Mutating a minibinder against a NUDIX hydrolase

The binder covers a largely nonpolar helix face, and the loops beside it, on a NUDIX hydrolase from Hyphomicrobiales. It is a helical minibinder of 94 residues. All structures and binding outcomes here are computational estimates, and none has been measured.

Target sequence: MSTLRPVLATSAAVFRDGRVLLARRGQRPSLGLWTLPGGRVEPGETLAVAAAREVMEEVGVSCAILGVAGAVDVIQRAEDGTLGAHFVVVSHAARWVGGEPQTGPEAAEIGWFAPGALPPDTTPGLGSIVAAAHLLAIADRTPEADS

Starting binder: SEIEEEFERLAERFEELIERGDYKEAFETLVQMKFLIMRAGPKEAKKLLEKFEAIAKNPEFVEQAYEHFGITDEQFERAFERIREEVEEEEEEQ

Structure prediction before any mutation:
């Protein structure tokens, strides 16, 4: 019986001025692919707390979590078919609050992208998650100044 | 116009994706349509926005947005109000 078990992870699509923050992975799995900042949920954390913590840890950005935007299975297999990694990633929509993104040990490159024009080398399922998160972020924006 | 022609292609794709049950790709297509509207001139953008809202408020799509992504009817309505505001307030830089 395999000892590899699915790992709960979380991420956040952080929006600032209509653009989403993506990070290019500098580590396996998915080395070199653009994805959302995120990581493992620690014991005792809620998903939202974990997502905000991981964003701050990986890219140095403070954000407000707006809601769940979906879930993605990340299943990696070796060439011989052996299961190498299995994550269930619950992704969130988030609004930027402060800080400027910085690269670090897990994020080799960082960028703000239009949700309609994401980079080509992304993790599977990123586009639909970002689209849903974009709608949530739009719905959350404060109306124009009241007359 | 080229923008209007592309919009119609995306709208047809959106309907096809809904019919196939490919709701995640339908969301991506919807966002592409939104950004296409934002590239149009003011008069064309308003015309396309009306079509966009009618297409996006498809009852099946709205239900699936809730089931797949937890997006409520109220969030949909607020999002479209904000998109309409953006179209009306658009300022082109350069």
């Amino acid at each position: 019986m395999s000892t590899l078990r699915p790992v709960l992870a979380t991420s956040a699509a952080v929006f600032r001025d209509g653009r989403v923050l993506l990070a290019r992975r500098g580590q396996r799995p998915s080395l070199g692919l653009w994805t959302l900042p995120g990581g493992r949920v620690e014991p005792g954390e809620t998903l939202a707390v974990a997502a905000a913590r991981e964003v701050m840890e990986e890219v140095g950005v403070s954000c407000a979590i707006l809601g769940v935007a979906g879930a993605v299975d990340v299943i990696q297999r070796a060439e011989d078919g052996t299961l190498g990694a299995h994550f269930v990633v619950v992704s969130h929509a988030a609004r930027w609050v402060g800080g400027e993104p910085q690269t670090g040990p897990e994020a080799a490159e960082i960028g703000w992208f239009a949700p309609g024009a994401l980079p080509p080398d992304t993790t599977p399922g990123l586009g639909s998650i970002v689209a849903a998160a974009h709608l949530l972020a739009i719905a959350d924006r404060t109306p124009e100044a009241d007359s | 116009s080229e923008i209007e022609e592309e919009f119609e292609r995306l709208a047809e794709r959106f309907e096809e994706l809904i019919e196939r049950g490919d709701y995640k790709e339908a969301f991506e297509t919807l966002v592409q349509m939104k950004f296409l509207i934002m590239r149009a001139g003011p008069k064309e953008a308003k015309k396309l926005l009306e079509k966009f809202e009618a297409i996006a408020k498809n009852p099946e799509f709205v239900e699936q947005a809730y089931e797949h992504f937890g997006i409520t009817d109220e969030q949909f309505e607020r999002a479209f109000e904000r998109i309409r505001e953006e179209v009306e307030e658009e300022e082109e830089e350069q």

In the starting model, binder helices 2 and 5 lie against the target helix running from G127 to A139. Helix 2 also reaches the target loop at P115 and G116, while helix 5 extends to target R141 and P143. Each mutant is made from, and compared with, the best design so far, called the reference. Mutations are always in the binder.

1. Is F69Y with Q75K an upgrade? Prediction: No, a downgrade. In helix 4, Y69 keeps the phenylalanine's contact with target A132 and adds target A69. In helix 5, K75 touches target A139 as the glutamine does. However, binder I71 loses target A132, and binder R78 loses its hydrogen bond to the target A139 backbone. These losses may explain the decline, though neither mutation can be singled out. The starting design remains the reference.

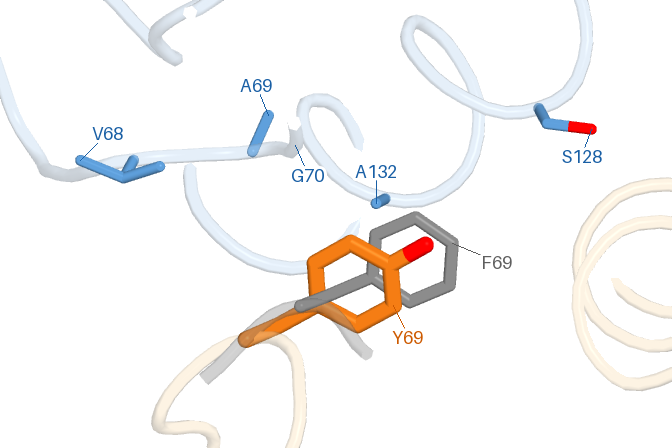
F69Y beside target A69, S128 and A132, with the old side chain gray, the new one orange and target residues blue. Here and below, any dashes link polar atoms that lie close in one sampled model; the text follows the consensus of the predictions, so the two can differ.

2. Is F35E something I'd regret ordering? Prediction: No, modelled binding improves greatly. In helix 2, F35 rests against target P115, G116 and H134. E35 keeps only P115, while binder Q32 gains contact with G116. The loop's exposed backbone may suit a polar neighbour better than a bulky aromatic ring. F35E is carried forward.

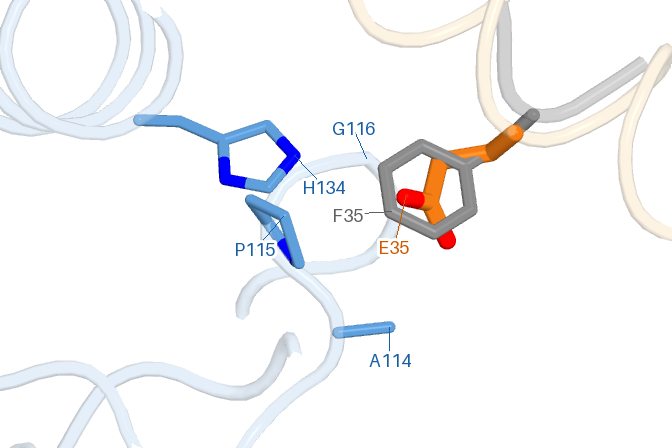
F35E beside target P115, G116 and H134.

3. Would E28F with E86K be a step backward? Prediction: Yes, a long way back, and the binder can no longer be placed reliably. In the reference, E28 in helix 2 touches target G127 and S128 and hydrogen-bonds to the S128 backbone, while E86 in helix 5 forms a salt bridge with target R141. A phenylalanine side chain cannot make that hydrogen bond, and lysine would bring a positive charge toward the arginine. Either could be responsible, and neither is kept.

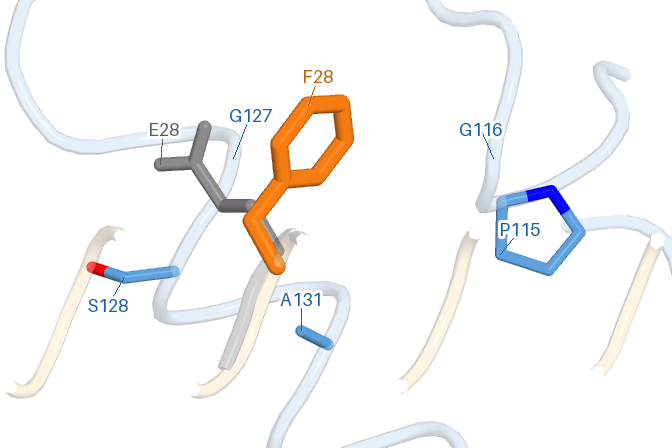
E28F laid onto the reference pose, near target G127, S128 and A131.

4. What verdict would you give A79N with R82D? Prediction: Strongly unfavourable, with no dependable binding arrangement. In the reference's helix 5, A79 sits against target I138 and A139, and R82 lies along target I138 and R141, hydrogen-bonding to the R141 backbone. Asparagine may be too polar for that patch, and aspartate too short for the arginine's role, but their effects are not separated. The reference stands.

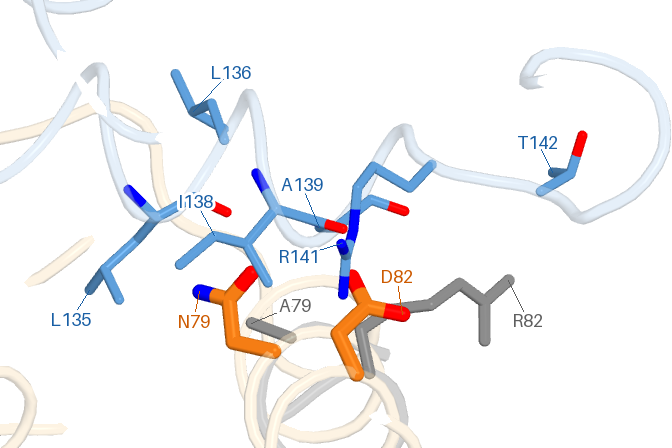
R82D and A79N laid onto the reference pose, near target L135, I138, A139 and R141.

5. Does E28I with I83L reduce the binder's hold on the target? Prediction: No, the modelled hold becomes firmer. I28 gives up the glutamate's hydrogen bond but stays against target G127 and S128. In helix 5, L83 meets target I138 just as isoleucine does. Elsewhere, binder Q32 gains a hydrogen bond to the target G116 backbone, binder A79 reaches target L135, and binder I71 loses target L136. Better nonpolar fit may settle both helices, though the credit belongs to the pair. Both join F35E in the reference.

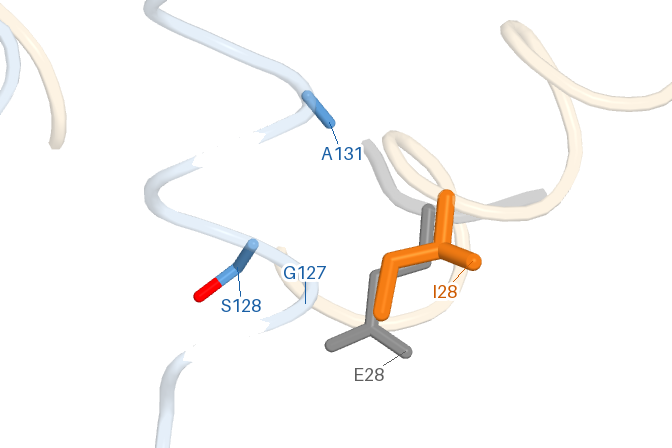
E28I beside target G127, S128 and A131.

6. Is K24Y with R78E an upgrade? Prediction: No, a severe downgrade that leaves the binder's position uncertain. In the reference, K24 in helix 2 touches target S128, and R78 in helix 5 touches target A139 and hydrogen-bonds to its backbone. Glutamate cannot donate such a bond, and tyrosine may fit poorly beside the serine, but the cause is unresolved. Both are dropped.

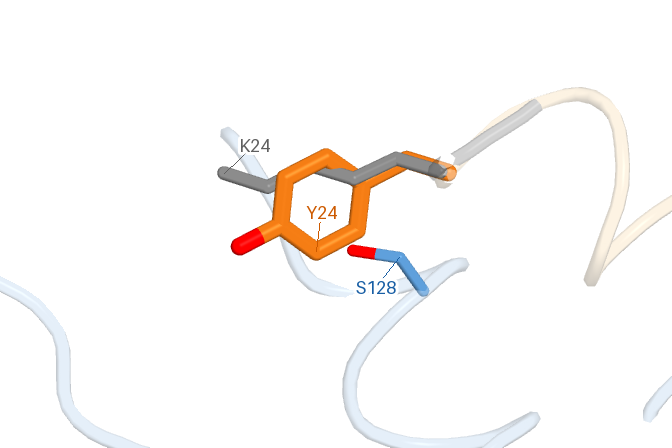
K24Y laid onto the reference pose, near target S128.

7. Would I regret ordering E35L? Prediction: Probably; expected binding gets far worse, and no trustworthy complex emerges. In the current reference, E35 touches target P115 and hydrogen-bonds to the target G116 backbone, which a leucine side chain cannot do. Since phenylalanine also fares much worse than glutamate, this position seems to prefer a polar group to a greasy one. E35 stays.

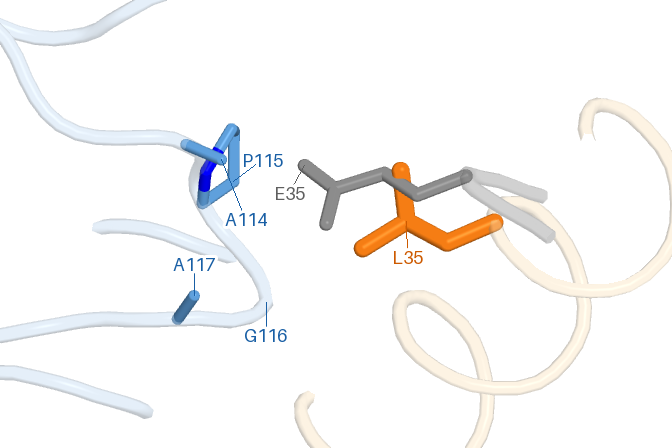
E35L beside target A114, P115, G116 and A117.

8. Would E35L with A79I be a step backward? Prediction: Yes, computed binding worsens sharply, with no reliable placement. The mutant removes the glutamate that bonds to target G116 and enlarges the alanine facing target L135, I138 and A139. E35L alone is enough for such a fall, so this says little about A79I. The reference is unchanged.

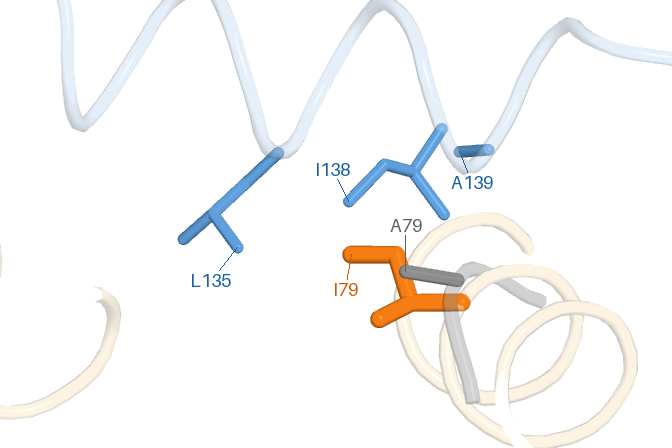
A79I beside target L135, I138 and A139.

9. What is the verdict on L30I with R82K? Prediction: Unfavourable; modelled binding drops steeply. Position 30 in helix 2 makes no lasting target contact with either side chain. K82 keeps target I138 and the hydrogen bond to the R141 backbone, but lacks arginine's packing against R141 and P143. Binder Q75 also loses target L136, and binder R78 its bond to target A139. Lysine's smaller tip may cover the loop poorly, although L30I could contribute from within the binder. Neither is kept.

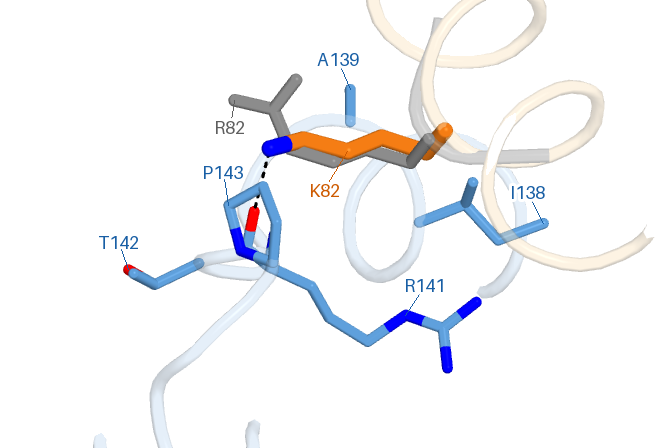
R82K beside target I138, R141 and P143.

10. Does K43E with F69Y loosen the binder's hold? Prediction: No, the expected hold is about the same. Position 43 in helix 3 has no consistent contact with the target before or after. Y69 retains the phenylalanine's contacts with target S128 and A132 and adds a hydrogen bond to S128. That bond brings no evident gain for the pair, perhaps because it only replaces bonds to water. The reference stands.

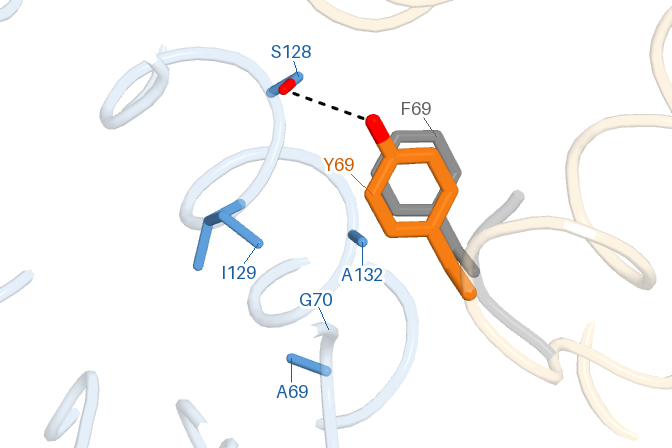
F69Y beside target A69, S128 and A132.

11. Is Q32E an upgrade? Prediction: No, a downgrade. In helix 2, E32 still touches target G116 but loses the glutamine's hydrogen bond to its backbone, and binder E35 loses its own bond there too. Glutamine's amide can donate a hydrogen bond, whereas a carboxylate cannot, and the new charge may also repel E35. Q32 stays.

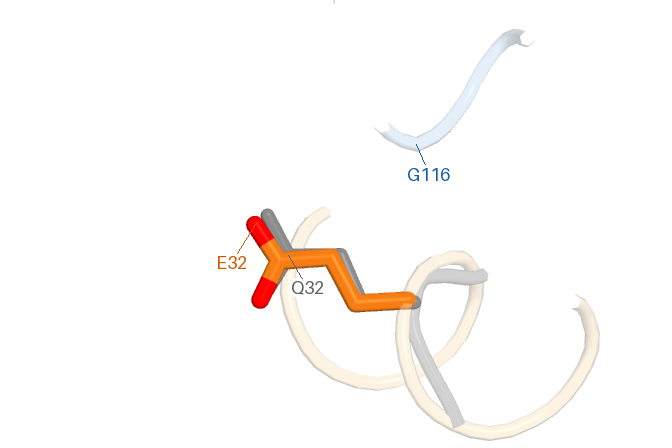
Q32E beside target G116.

12. Is A79I alone something I'd regret ordering? Prediction: Not really; computed binding is essentially unchanged. Like alanine, I79 meets target L135, I138 and A139. Binder I71 gains target L136 and binder Q75 gains target A139, while binder F27 loses target A131 and A132 and binder F69 loses target S128. The extra bulk seems to shift contact along the target helix without net benefit. A79 stays.

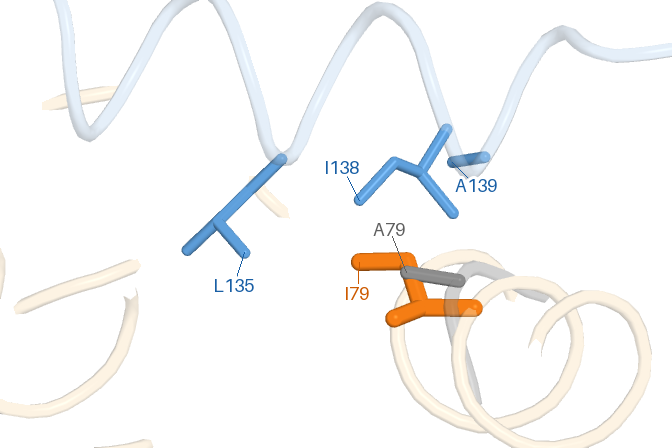
A79I beside target L135, I138 and A139.

13. Would R82L be a step backward? Prediction: Yes, modelled binding worsens greatly. R82 spans target I138, R141 and P143. L82 touches target A139 and R141 and bonds to R141 through its own backbone, but it loses I138 and P143. Binder L83 loses target I138 as well. This single mutation suggests that arginine's reach and broad polar tip matter, in keeping with the lysine and aspartate mutants. R82 stays.

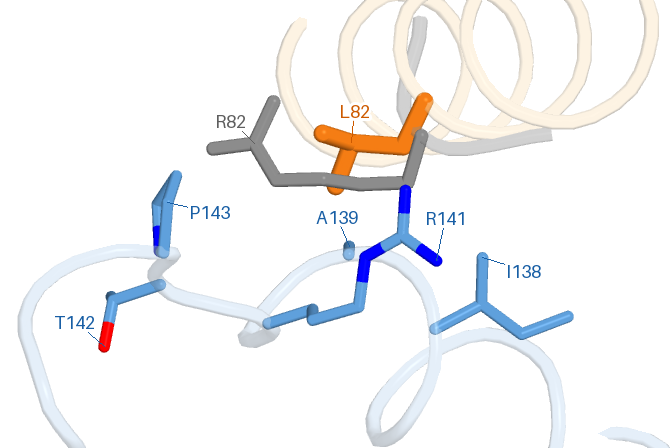
R82L beside target I138, A139, R141 and P143.

14. What verdict would you give V31I? Prediction: Neutral; expected binding is about level. In helix 2, both valine and isoleucine nestle against target P115, A131 and H134. The site apparently has room for another carbon but offers it no new partner. V31 stays.

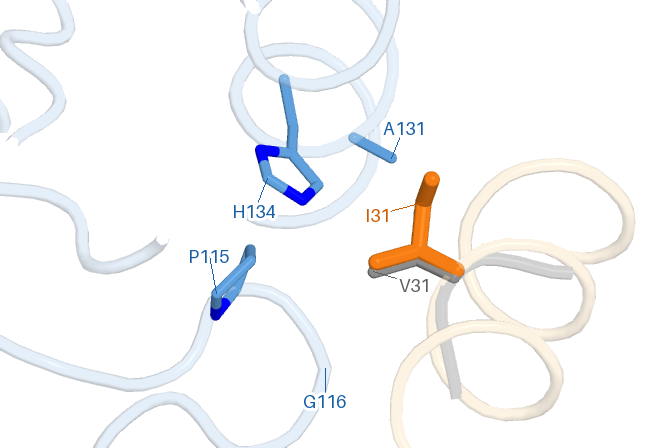
V31I beside target P115, A131 and H134.

15. Does E35L with R82K reduce the binder's hold? Prediction: Yes, the computed hold is greatly reduced, and no convincing arrangement is found. The mutant replaces both the glutamate bonded to target G116 and the arginine lying along target I138, R141 and P143. E35L alone does similar damage, so the lysine's share is unknown. Neither is kept.

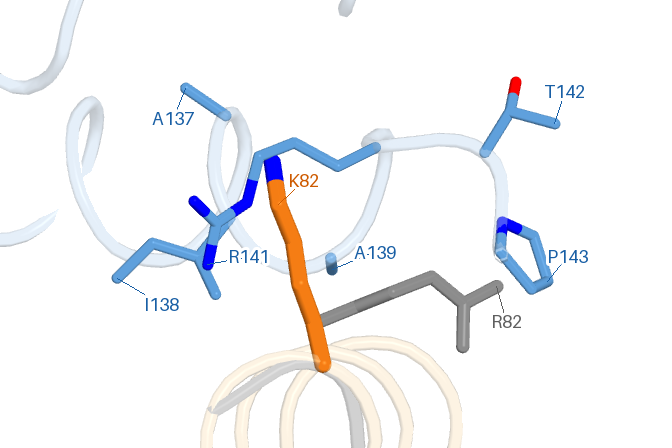
R82K laid onto the reference pose, near target I138, R141 and P143.

The best design overall is mutant 5, which carries E28I, F35E and I83L. It is predicted to bind far better than the start, and its interface is modelled with confidence.

Final binder: SEIEEEFERLAERFEELIERGDYKEAFITLVQMKELIMRAGPKEAKKLLEKFEAIAKNPEFVEQAYEHFGITDEQFERAFERLREEVEEEEEEQ

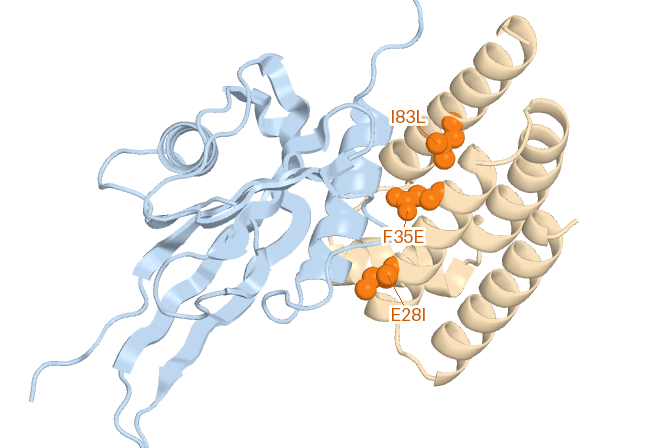
The whole final complex, with the target pale blue, the binder pale orange and the side chains from E28I, F35E and I83L as orange spheres.

Along the target helix, the predictions favour nonpolar cover. Binder F27, V31, F69, I71, F76 and A79 supply it around target A131, A132, L135 and I138, and binder I28 and L83 help as a pair. Slightly more bulk at position 31, or isoleucine at 79, is tolerated without gain.

At the flanking loops, the predictions favour polar side chains that reach the target backbone. Binder Q32 and E35 serve target G116, while binder R78 and R82 serve target A139 and R141, with binder E86 adding a salt bridge to R141. Single mutations support Q32, E35 and R82, whereas the case for K24, R78 and E86 rests on paired changes. The clearest things to avoid are a large hydrophobic residue at 35, a negative charge at 32 and a shorter substitute for arginine at 82.